Fitting an antibody to a charged helical surface of DnaJ

A surface that mixes charged and greasy side chains poses a chemical problem: a binder must cover the nonpolar parts without stranding a charge away from water or a partner. The target here is such a surface, from the bacterial molecular chaperone DnaJ, and the binder is an antibody Fv. All structures and outcomes are computed, with each substitution's effect inferred from a predicted complex rather than measured.

Target sequence: MANPVPRSQTFATLVASQPHNELFRFSLAQALLAEQRPADAVEHLILCAQKKADWMMPRILLSKALLGLSRPADARPWLEEALQLAIDQSHEDPERELRAILAELA

Starting Fv: VH: EVQLVQSGAEVKKPGESLKISCKGSGYTSTLDTDHWVRQAPGQRLEWMGSIRVKNGAPAYNQKFKDRFVFSLDTSVSTAYLQISSLKAEDTAVYYCARSKFLEFNYWGQGTTVTVSS VL: DIQMTQSPSSVSASVGDRVTITCSASQGIGRRLNWYQQKPGKAPKLLIYHASSLQSGVPSRFSGSGSGTDFTLTISSLQPEDFATYYCQYAGKNLYTFGGGTKLEIK

Folding the sequences together gives this model.
Amino acid sequence: MANPVPRSQTFATLVASQPHNELFRFSLAQALLAEQRPADAVEHLILCAQKKADWMMPRILLSKALLGLSRPADARPWLEEALQLAIDQSHEDPERELRAILAELA
Amino acid sequence: EVQLVQSGAEVKKPGESLKISCKGSGYTSTLDTDHWVRQAPGQRLEWMGSIRVKNGAPAYNQKFKDRFVFSLDTSVSTAYLQISSLKAEDTAVYYCARSKFLEFNYWGQGTTVTVSS
Amino acid sequence: DIQMTQSPSSVSASVGDRVTITCSASQGIGRRLNWYQQKPGKAPKLLIYHASSLQSGVPSRFSGSGSGTDFTLTISSLQPEDFATYYCQYAGKNLYTFGGGTKLEIK
């Protein structure tokens, strides 16, 4: 039968057991976003970004979550960090997308 | 807005040293980067290197890794270019520029350096 | 290292003309190309970034195109204030390389 437990609950259990595992925390944040709970994902995405200074994806997801929550001033620093990481790591498609988002916020 | 104001023109003899300053109105984030660009008379623009606010670590064009030292003083929003053992071929206009990403959005007015015996 | 080749080295044109300046990279650089205008005795001014994005405050008669190795700056209707030297620039990974410049003279 269908699984009644949301994926976010599964990853919340993993995070509780290993609170310093950034991959479990990132998976929790992704599940929360997929369940249309961006406000709940913000804290976890911040922790991922703080854990690894060179990790682009949590910054992208965090900035988009904050924009969807109508918090563009809070999103801008994360957008800018994500863009710098996309440039430094030669991720052309993310760079192009992030530049378009930042241009629209201006 | 960002305005970059450079120190005044210098006339020097070979073997001397100089230090050019580039003062801005303030850094907007740790992602800001200051660049130094040289233009000898009648020549193209030449990127010398950069220094990022985040870590104060300079990156030099290989051509300019000797005799040229970049530094920052974030407390006064000022970048410095120090040139030692000046040569006649160092005669040029020296620009500072500031970027947040790859594009040089803001430029200083330039500092003319003349090195002659 | 990446070399940037601009052509023509100079061009003479009349007010109202369409002017095209090209820039070629020695290897693929994606869209990491900027265009600057420099008037005599002045610092350069950013016109176009990321190949085709117009910098704020720059007139819409300026446009950029291209990706990979071949890039173009176009001035759709030349104005008297457009007399200047134009530089392309590769910008990426702590390496910035300017082209040789194109001097635009107004007839």
């Amino acid at each position: 039968m269908a699984n009644p437990v949301p994926r976010s609950q599964t990853f919340a259990t993993l995070v509780a057991s290993q609170p310093h595992n950034e991959l479990f925390r990132f998976s929790l944040a992704q599940a929360l976003l997929a369940e249309q709970r961006p406000a709940d994902a913000v804290e976890h995405l911040i922790l991922c970004a703080q854990k690894k200074a060179d990790w682009m994806m949590p910054r992208i997801l965090l900035s988009k979550a904050l924009l969807g929550l109508s918090r563009p001033a809070d999103a801008r620093p994360w957008l800018e960090e994500a863009l710098q990481l996309a440039i430094d790591q030669s991720h052309e498609d993310p760079e192009r997308e992030l530049r378009a988002i930042l241009a629209e916020l201006a | 807005e960002v305005q970059l104001v450079q120190s005044g023109a210098e006339v020097k003899k070979p073997g001397e040293s100089l230090k050019i300053s580039c003062k801005g109105s303030g850094y907007t984030s740790t992602l800001d980067t200051d660049h130094w660009v040289r233009q000898a008379p009648g020549q193209r623009l030449e990127w010398m290197g950069s220094i990022r606010v985040k870590n104060g670590a300079p990156a030099y064009n290989q051509k300019f890794k000797d005799r040229f030292v970049f530094s920052l003083d974030t407390s006064v929003s000022t970048a410095y270019l120090q040139i030692s053992s000046l040569k006649a071929e160092d005669t040029a206009v020296y620009y500072c520029a500031r970027s947040k990403f790859l594009e040089f959005n803001y430029w200083g007015q330039g500092t003319t350096v003349t090195v002659s015996s | 290292d990446i070399q940037m080749t601009q052509s023509p080295s100079s061009v003479s044109a009349s007010v109202g003309d369409r002017v095209t300046i090209t820039c070629s990279a020695s290897q693929g650089i994606g869209r990491r190309l900027n265009w600057y205008q420099q008037k005599p005795g002045k610092a350069p001014k950013l016109l176009i970034y990321h190949a085709s994005s117009l910098q704020s405050g720059v007139p819409s008669r300026f446009s950029g195109s291209g990706s990979g190795t071949d890039f173009t700056l176009t001035i759709s209707s030349l104005q008297p204030e457009d007399f200047a030297t134009y530089y392309c620039q590769y910008a990426g990974k702590n390496l910035y390389t300017f082209g040789g410049g194109t001097k635009l003279e107004i007839k």

Binder residues are marked HC (heavy chain) or LC (light chain) and numbered sequentially along each chain; unmarked residues are the target's. The mostly helical site offers nonpolar Leu83, Ile87 and Leu102 among acidic Glu80, Asp88 and Glu95 and basic Arg99. The starting Fv is the first running best.

1. HC phenylalanine 104, in CDR-H3, has no steady target contact and is changed to methionine. Predicted affinity roughly matches the running best, which stays as it is. Methionine makes no contact either, and one nonpolar side chain seems able to replace the other.

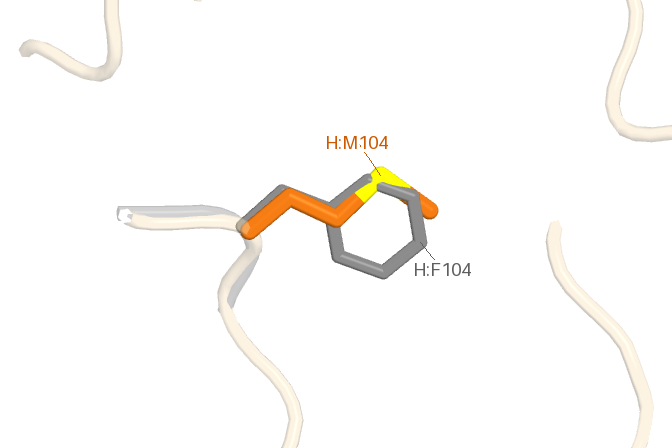
HC phenylalanine 104 to methionine, with no target residue near enough to draw; close-ups show old side chains gray, new ones orange and target residues blue. The close-ups each come from a single predicted structure, whose polar contacts are dashed; the text counts only contacts that most of the models share.

2. This variant takes HC leucine 31 to lysine, HC glutamate 103 to leucine and LC lysine 93 to tyrosine. The leucine lies against Glu80, Glu81 and Gln84, the glutamate forms a salt bridge with Arg99, and the lysine hydrogen-bonds to Ser90. The change seems to hurt predicted binding badly. No reliable complex emerges, perhaps because several interactions are disturbed together.

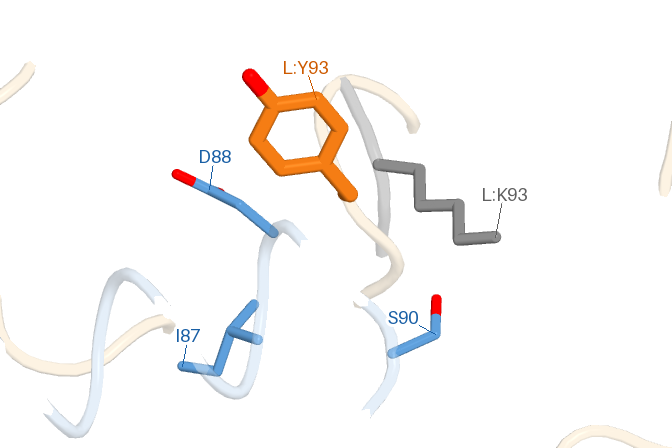
LC lysine 93 to tyrosine, laid onto the earlier pose beside Ile87, Asp88 and Ser90.

3. The substitutions are HC glycine 56 to leucine, HC phenylalanine 101 to histidine and LC arginine 31 to serine. The glycine has no steady contact, the phenylalanine rests on Glu80, Leu83, Gln84, Ile87 and Leu102, and the arginine sits against like-charged Arg96. This form is predicted to perform worse than the running best. Histidine hydrogen-bonds to Gln84 but loses Leu102, while the new leucine and serine make no lasting contact. A polar ring may suit the greasy patch poorly, though its effect is not isolated.

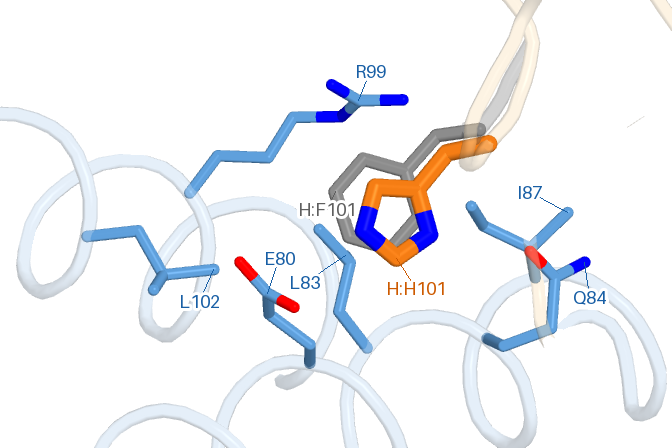
HC phenylalanine 101 to histidine, with Leu83, Gln84, Ile87 and Leu102.

4. LC arginine 32, in CDR-L1, is changed to glutamine. The arginine leans on Ile87, hydrogen-bonds to its backbone and pairs with Glu95. Computed affinity decreases relative to the running best. Glutamine keeps none of these contacts, which probably explains the loss.

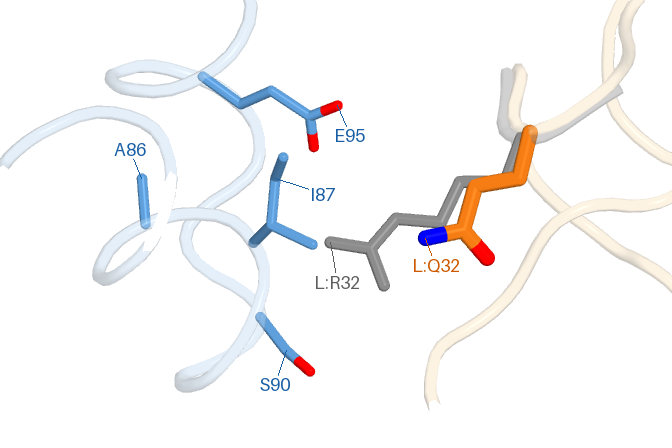
LC arginine 32 to glutamine, near Ile87 and Glu95.

5. Here the substitutions are HC glutamate 103 to aspartate, LC arginine 31 to lysine and LC tyrosine 49 to arginine. The glutamate pairs with Arg99, the arginine lies against Arg96, and the framework tyrosine grazes Arg99. The combination appears very damaging to modelled binding, and the Fv has no dependable placement. A shorter acid and a new positive charge near Arg99 are both plausible causes.

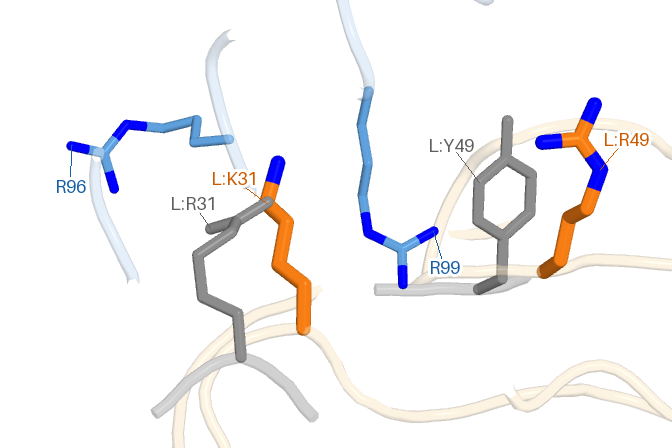
LC arginine 31 to lysine and LC tyrosine 49 to arginine, with Arg96 and Arg99.

6. This variant combines HC arginine 52 to glycine, HC lysine 100 to histidine and HC leucine 102 to proline. The arginine and lysine form salt bridges with Asp88 and Glu80 respectively, and the leucine covers Ile87. The computed performance is far worse than the running best, with no credible pose. The charge pairs are probably lost, and proline may also distort CDR-H3.

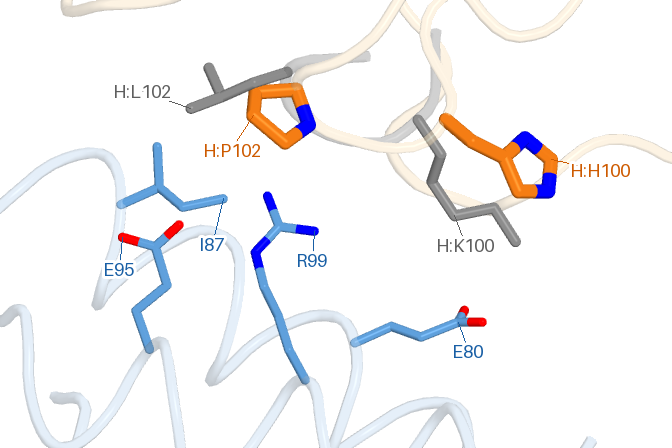
HC lysine 100 to histidine and HC leucine 102 to proline, laid onto the earlier pose near Glu80 and Ile87.

7. The substitutions are HC leucine 31 to phenylalanine, HC arginine 52 to tyrosine and HC leucine 102 to valine. The old residues meet the helix around Gln84, pair with Asp88 and cover Ile87, respectively. Predicted affinity falls steeply, and the docking becomes uncertain. Tyrosine cannot supply a positive charge for Asp88, but the reshaped nonpolar side chains could matter too.

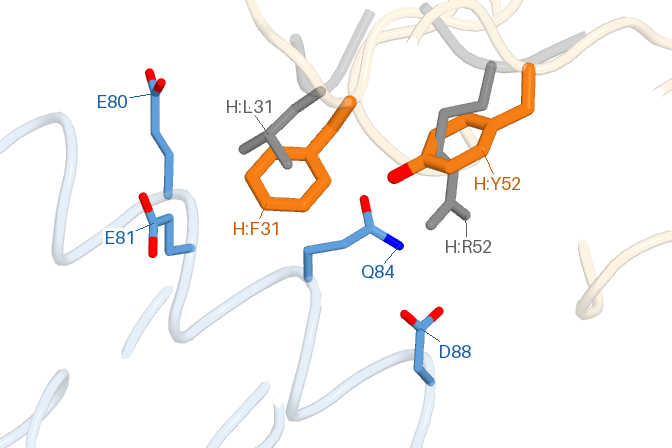
HC leucine 31 to phenylalanine and HC arginine 52 to tyrosine, with Glu80, Glu81, Gln84 and Asp88.

8. LC tyrosine 49, which only brushes Arg99, is changed to aspartate. The change seems to hurt modelled binding severely, leaving no trustworthy pose. So light a contact does not explain this; the ring may support the neighbouring loops.

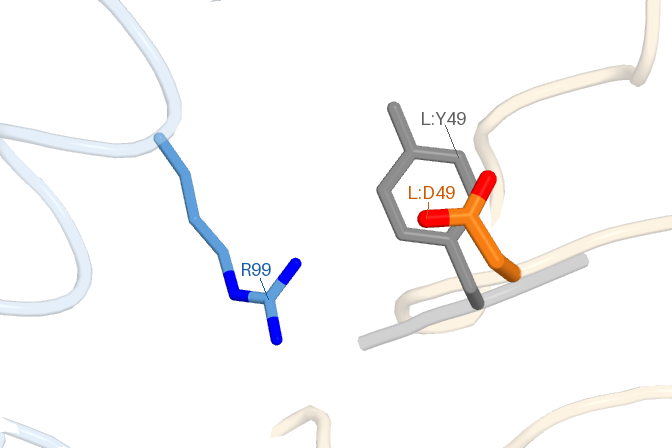
LC tyrosine 49 to aspartate, beside Arg99.

9. This variant takes HC phenylalanine 104 to methionine, LC arginine 32 to histidine and LC leucine 95 to serine. Only the arginine has steady contacts, with Ile87 and Glu95. This form is predicted to outperform the running best and replaces it. Histidine lies against Glu95 and hydrogen-bonds to it, while the methionine and serine stay off the target. Keeping a Glu95 partner, which glutamine did not, may matter, but the gain cannot be assigned to one substitution.

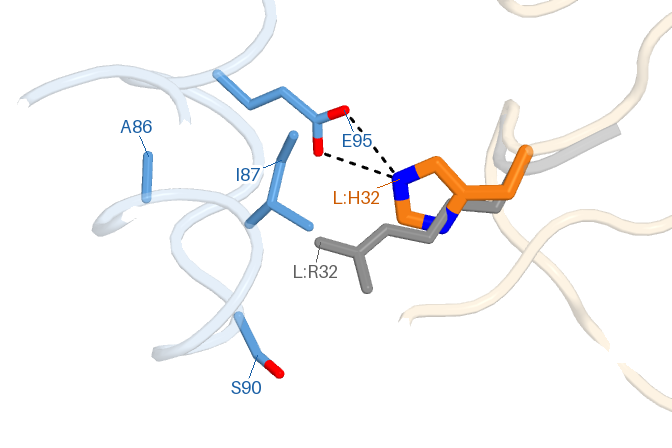
LC arginine 32 to histidine, near Ile87 and Glu95.

10. HC phenylalanine 101 is changed to asparagine. In the running best it rests on Glu80, Leu83 and Ile87 and makes a backbone hydrogen bond to Arg99. Expected affinity drops sharply, and no convincing complex forms. A small polar amide probably cannot cover the nonpolar patch.

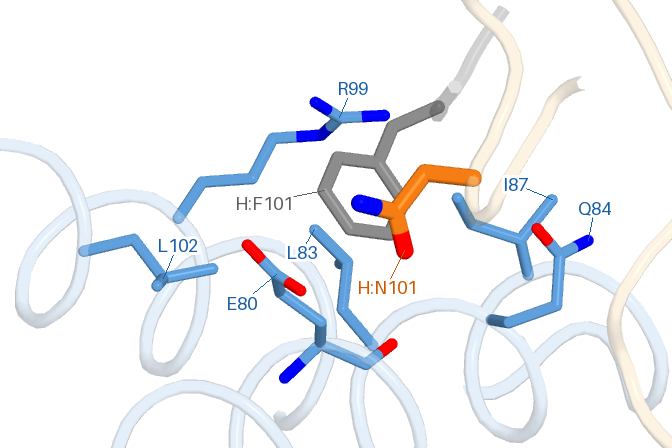
HC phenylalanine 101 to asparagine, with Glu80, Leu83, Ile87 and Arg99.

11. The substitutions are HC leucine 31 to proline, HC glutamate 103 to glycine and LC lysine 93 to asparagine. The leucine touches Glu80 and Gln84, the glutamate pairs with Arg99, and the lysine now lies along Asp88, bonding to its backbone. Together they seem to hurt predicted binding greatly. The pose is unresolved, possibly because proline and glycine alter loop shape as well as contacts.

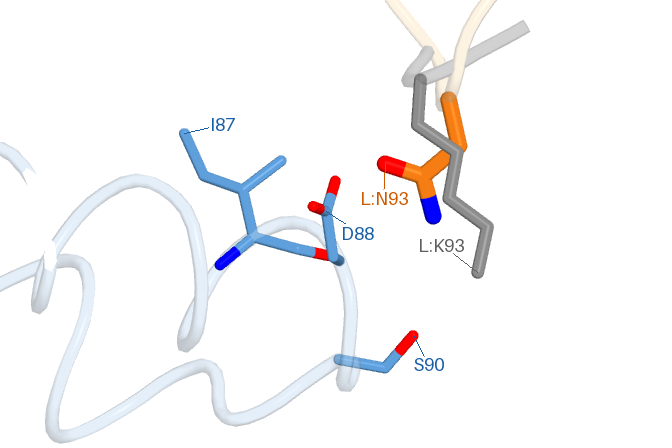
LC lysine 93 to asparagine, laid onto the earlier pose beside Ile87, Asp88 and Ser90.

12. HC aspartate 32, a CDR-H1 residue without steady target contact, is changed to phenylalanine. This form performs better in the prediction and becomes the running best. The ring makes no lasting contact either, so any explanation is indirect: it may steady the loop, or removing a negative charge may suit the acidic helix.

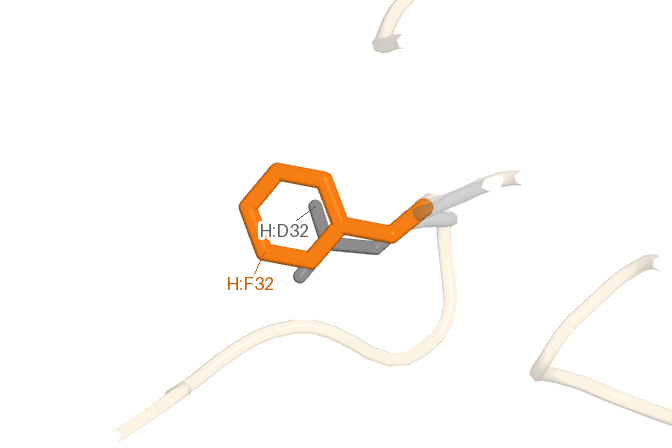
HC aspartate 32 to phenylalanine, with no target residue near enough to draw.

13. HC valine 53, in CDR-H2 and off the interface, is changed to isoleucine. Modelled affinity is about level with the running best, so valine stays. The slightly larger side chain also finds no partner on the target.

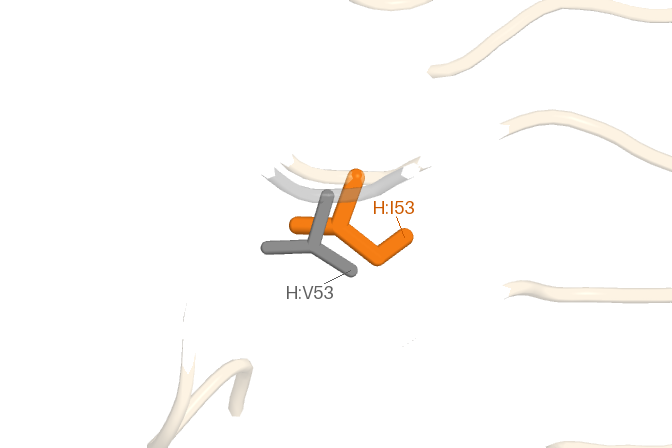
HC valine 53 to isoleucine, with no target residue in range.

14. LC glycine 92, in CDR-L3, has no steady contact and is changed to serine. The change seems to do little to predicted binding and is not kept. Serine gains no contact, and the loop apparently has room for it.

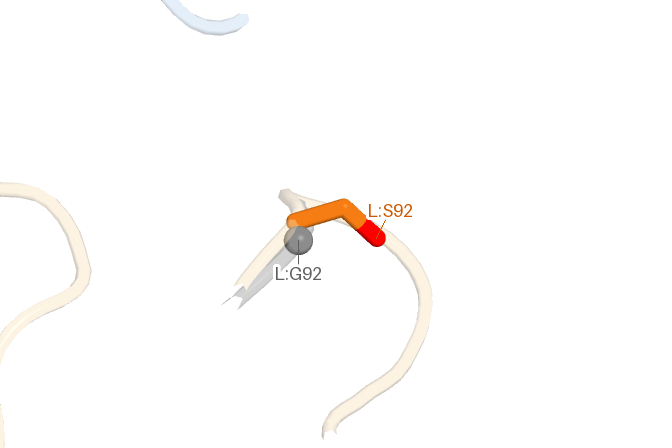
LC glycine 92 to serine, with no target residue close by.

15. HC phenylalanine 101 is changed to tyrosine. At this stage it touches Glu80, Leu83, Gln84 and Ile87, with its backbone bond to Arg99. This form is predicted to perform worse than the running best. Tyrosine keeps Leu83 and Ile87 and reaches Leu102, but loses the rest. Its hydroxyl may shift the ring, again suggesting that polarity fits poorly here.

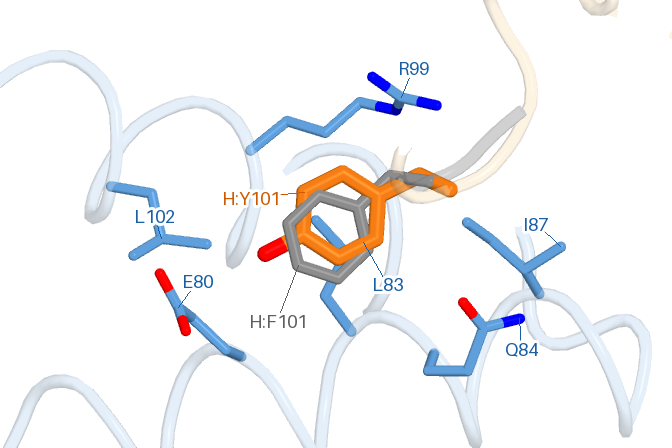
HC phenylalanine 101 to tyrosine, with Glu80, Leu83, Gln84, Ile87, Arg99 and Leu102.

16. This variant combines HC proline 58 to leucine, HC glutamate 103 to glutamine and LC arginine 31 to lysine. The proline has no steady contact, the glutamate pairs with Arg99, and the arginine remains near Arg96. Predicted affinity increases, making this the running best. Glutamine hydrogen-bonds to Arg99, the leucine and lysine make no steady contact, and HC Phe101 trades Gln84 for Leu102. Relief of repulsion with Arg96 may contribute, though no substitution is isolated; the Arg99 salt bridge appears dispensable.

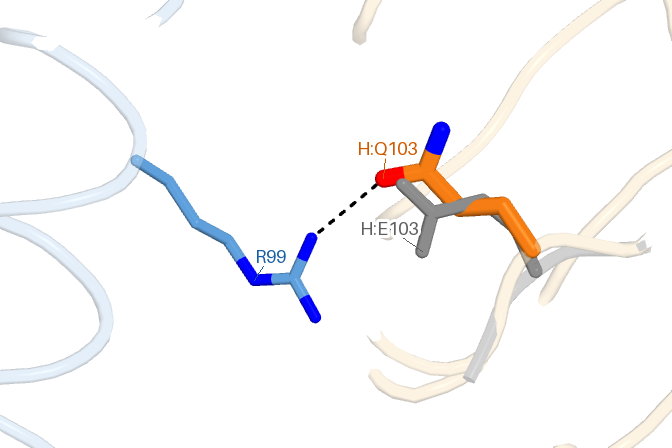
HC glutamate 103 to glutamine, beside Arg99.

17. The substitutions are HC arginine 52 to lysine, HC phenylalanine 101 to tyrosine and HC leucine 102 to tyrosine. The old residues pair with Asp88, fill the nonpolar patch and cover Ile87, respectively. The change seems to hurt computed binding heavily. Lysine loses Asp88, and HC Tyr101 bonds to Glu80 but gives up Ile87, Leu102 and Arg99. HC Tyr102 keeps Ile87 and bonds to Gln84 and Asp88, while LC His50 bonds to Glu95. The added hydrogen bonds apparently cannot repay the lost packing and salt bridge.

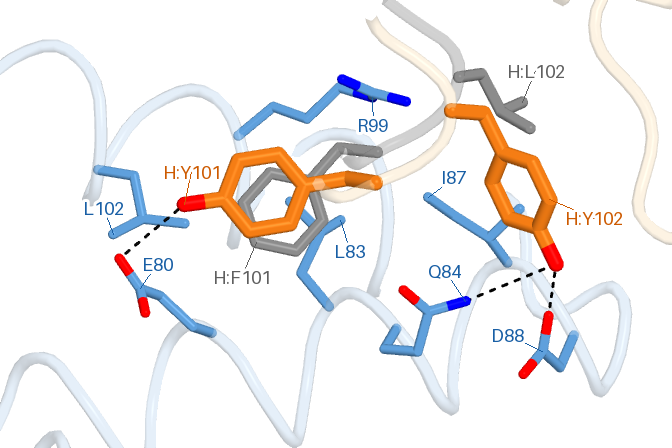
HC phenylalanine 101 to tyrosine and HC leucine 102 to tyrosine, with Glu80, Leu83, Gln84, Ile87 and Asp88.

18. LC leucine 33, in CDR-L1 without steady target contact, is changed to valine. This form is predicted to perform on a par with the running best, and leucine stays. Valine is similarly nonpolar and likewise stays clear of the target.

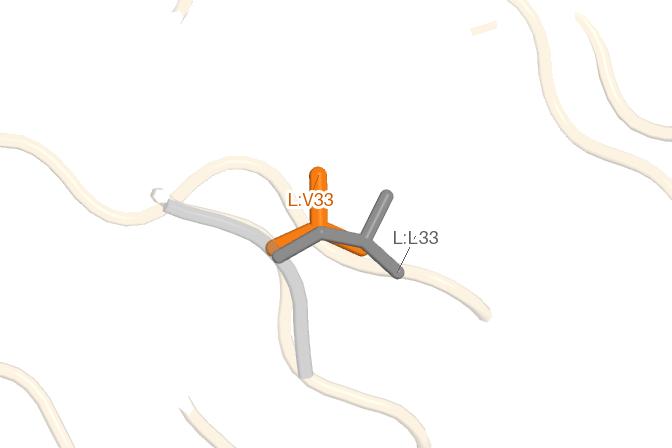
LC leucine 33 to valine, with no target residue near enough to draw.

The best design overall is variant 16, with a confidently modelled interface and far better predicted binding than the start. It carries HC Phe32, HC Leu58, HC Gln103, HC Met104, LC Lys31, LC His32 and LC Ser95.

Final Fv: VH: EVQLVQSGAEVKKPGESLKISCKGSGYTSTLFTDHWVRQAPGQRLEWMGSIRVKNGALAYNQKFKDRFVFSLDTSVSTAYLQISSLKAEDTAVYYCARSKFLQMNYWGQGTTVTVSS VL: DIQMTQSPSSVSASVGDRVTITCSASQGIGKHLNWYQQKPGKAPKLLIYHASSLQSGVPSRFSGSGSGTDFTLTISSLQPEDFATYYCQYAGKNSYTFGGGTKLEIK

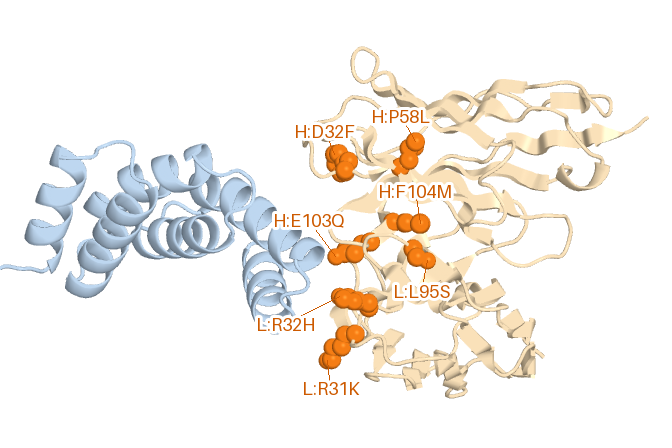
The final complex, target pale blue and binder pale orange, with side chains that differ from the start as orange spheres.

The predictions favor a nonpolar centre: HC Phe101 over Leu83, Ile87 and Leu102, flanked by HC Leu102 on Ile87 and HC Leu31 against Glu80 and Gln84. Around it they favor positive partners for the acids, HC Lys100 for Glu80 and HC Arg52 and LC Lys93 for Asp88, although these lysines, the arginine and the flanking leucines are only tested in combinations. Hydrogen bonding appears sufficient at Glu95, from LC His32, and at Arg99, from HC Gln103, with LC His50 resting alongside. Away from the contacts, they prefer phenylalanine to aspartate at HC 32. They disfavor polar replacements for HC Phe101, aspartate in place of LC Tyr49, and a residue at LC 32 that leaves Glu95 unengaged.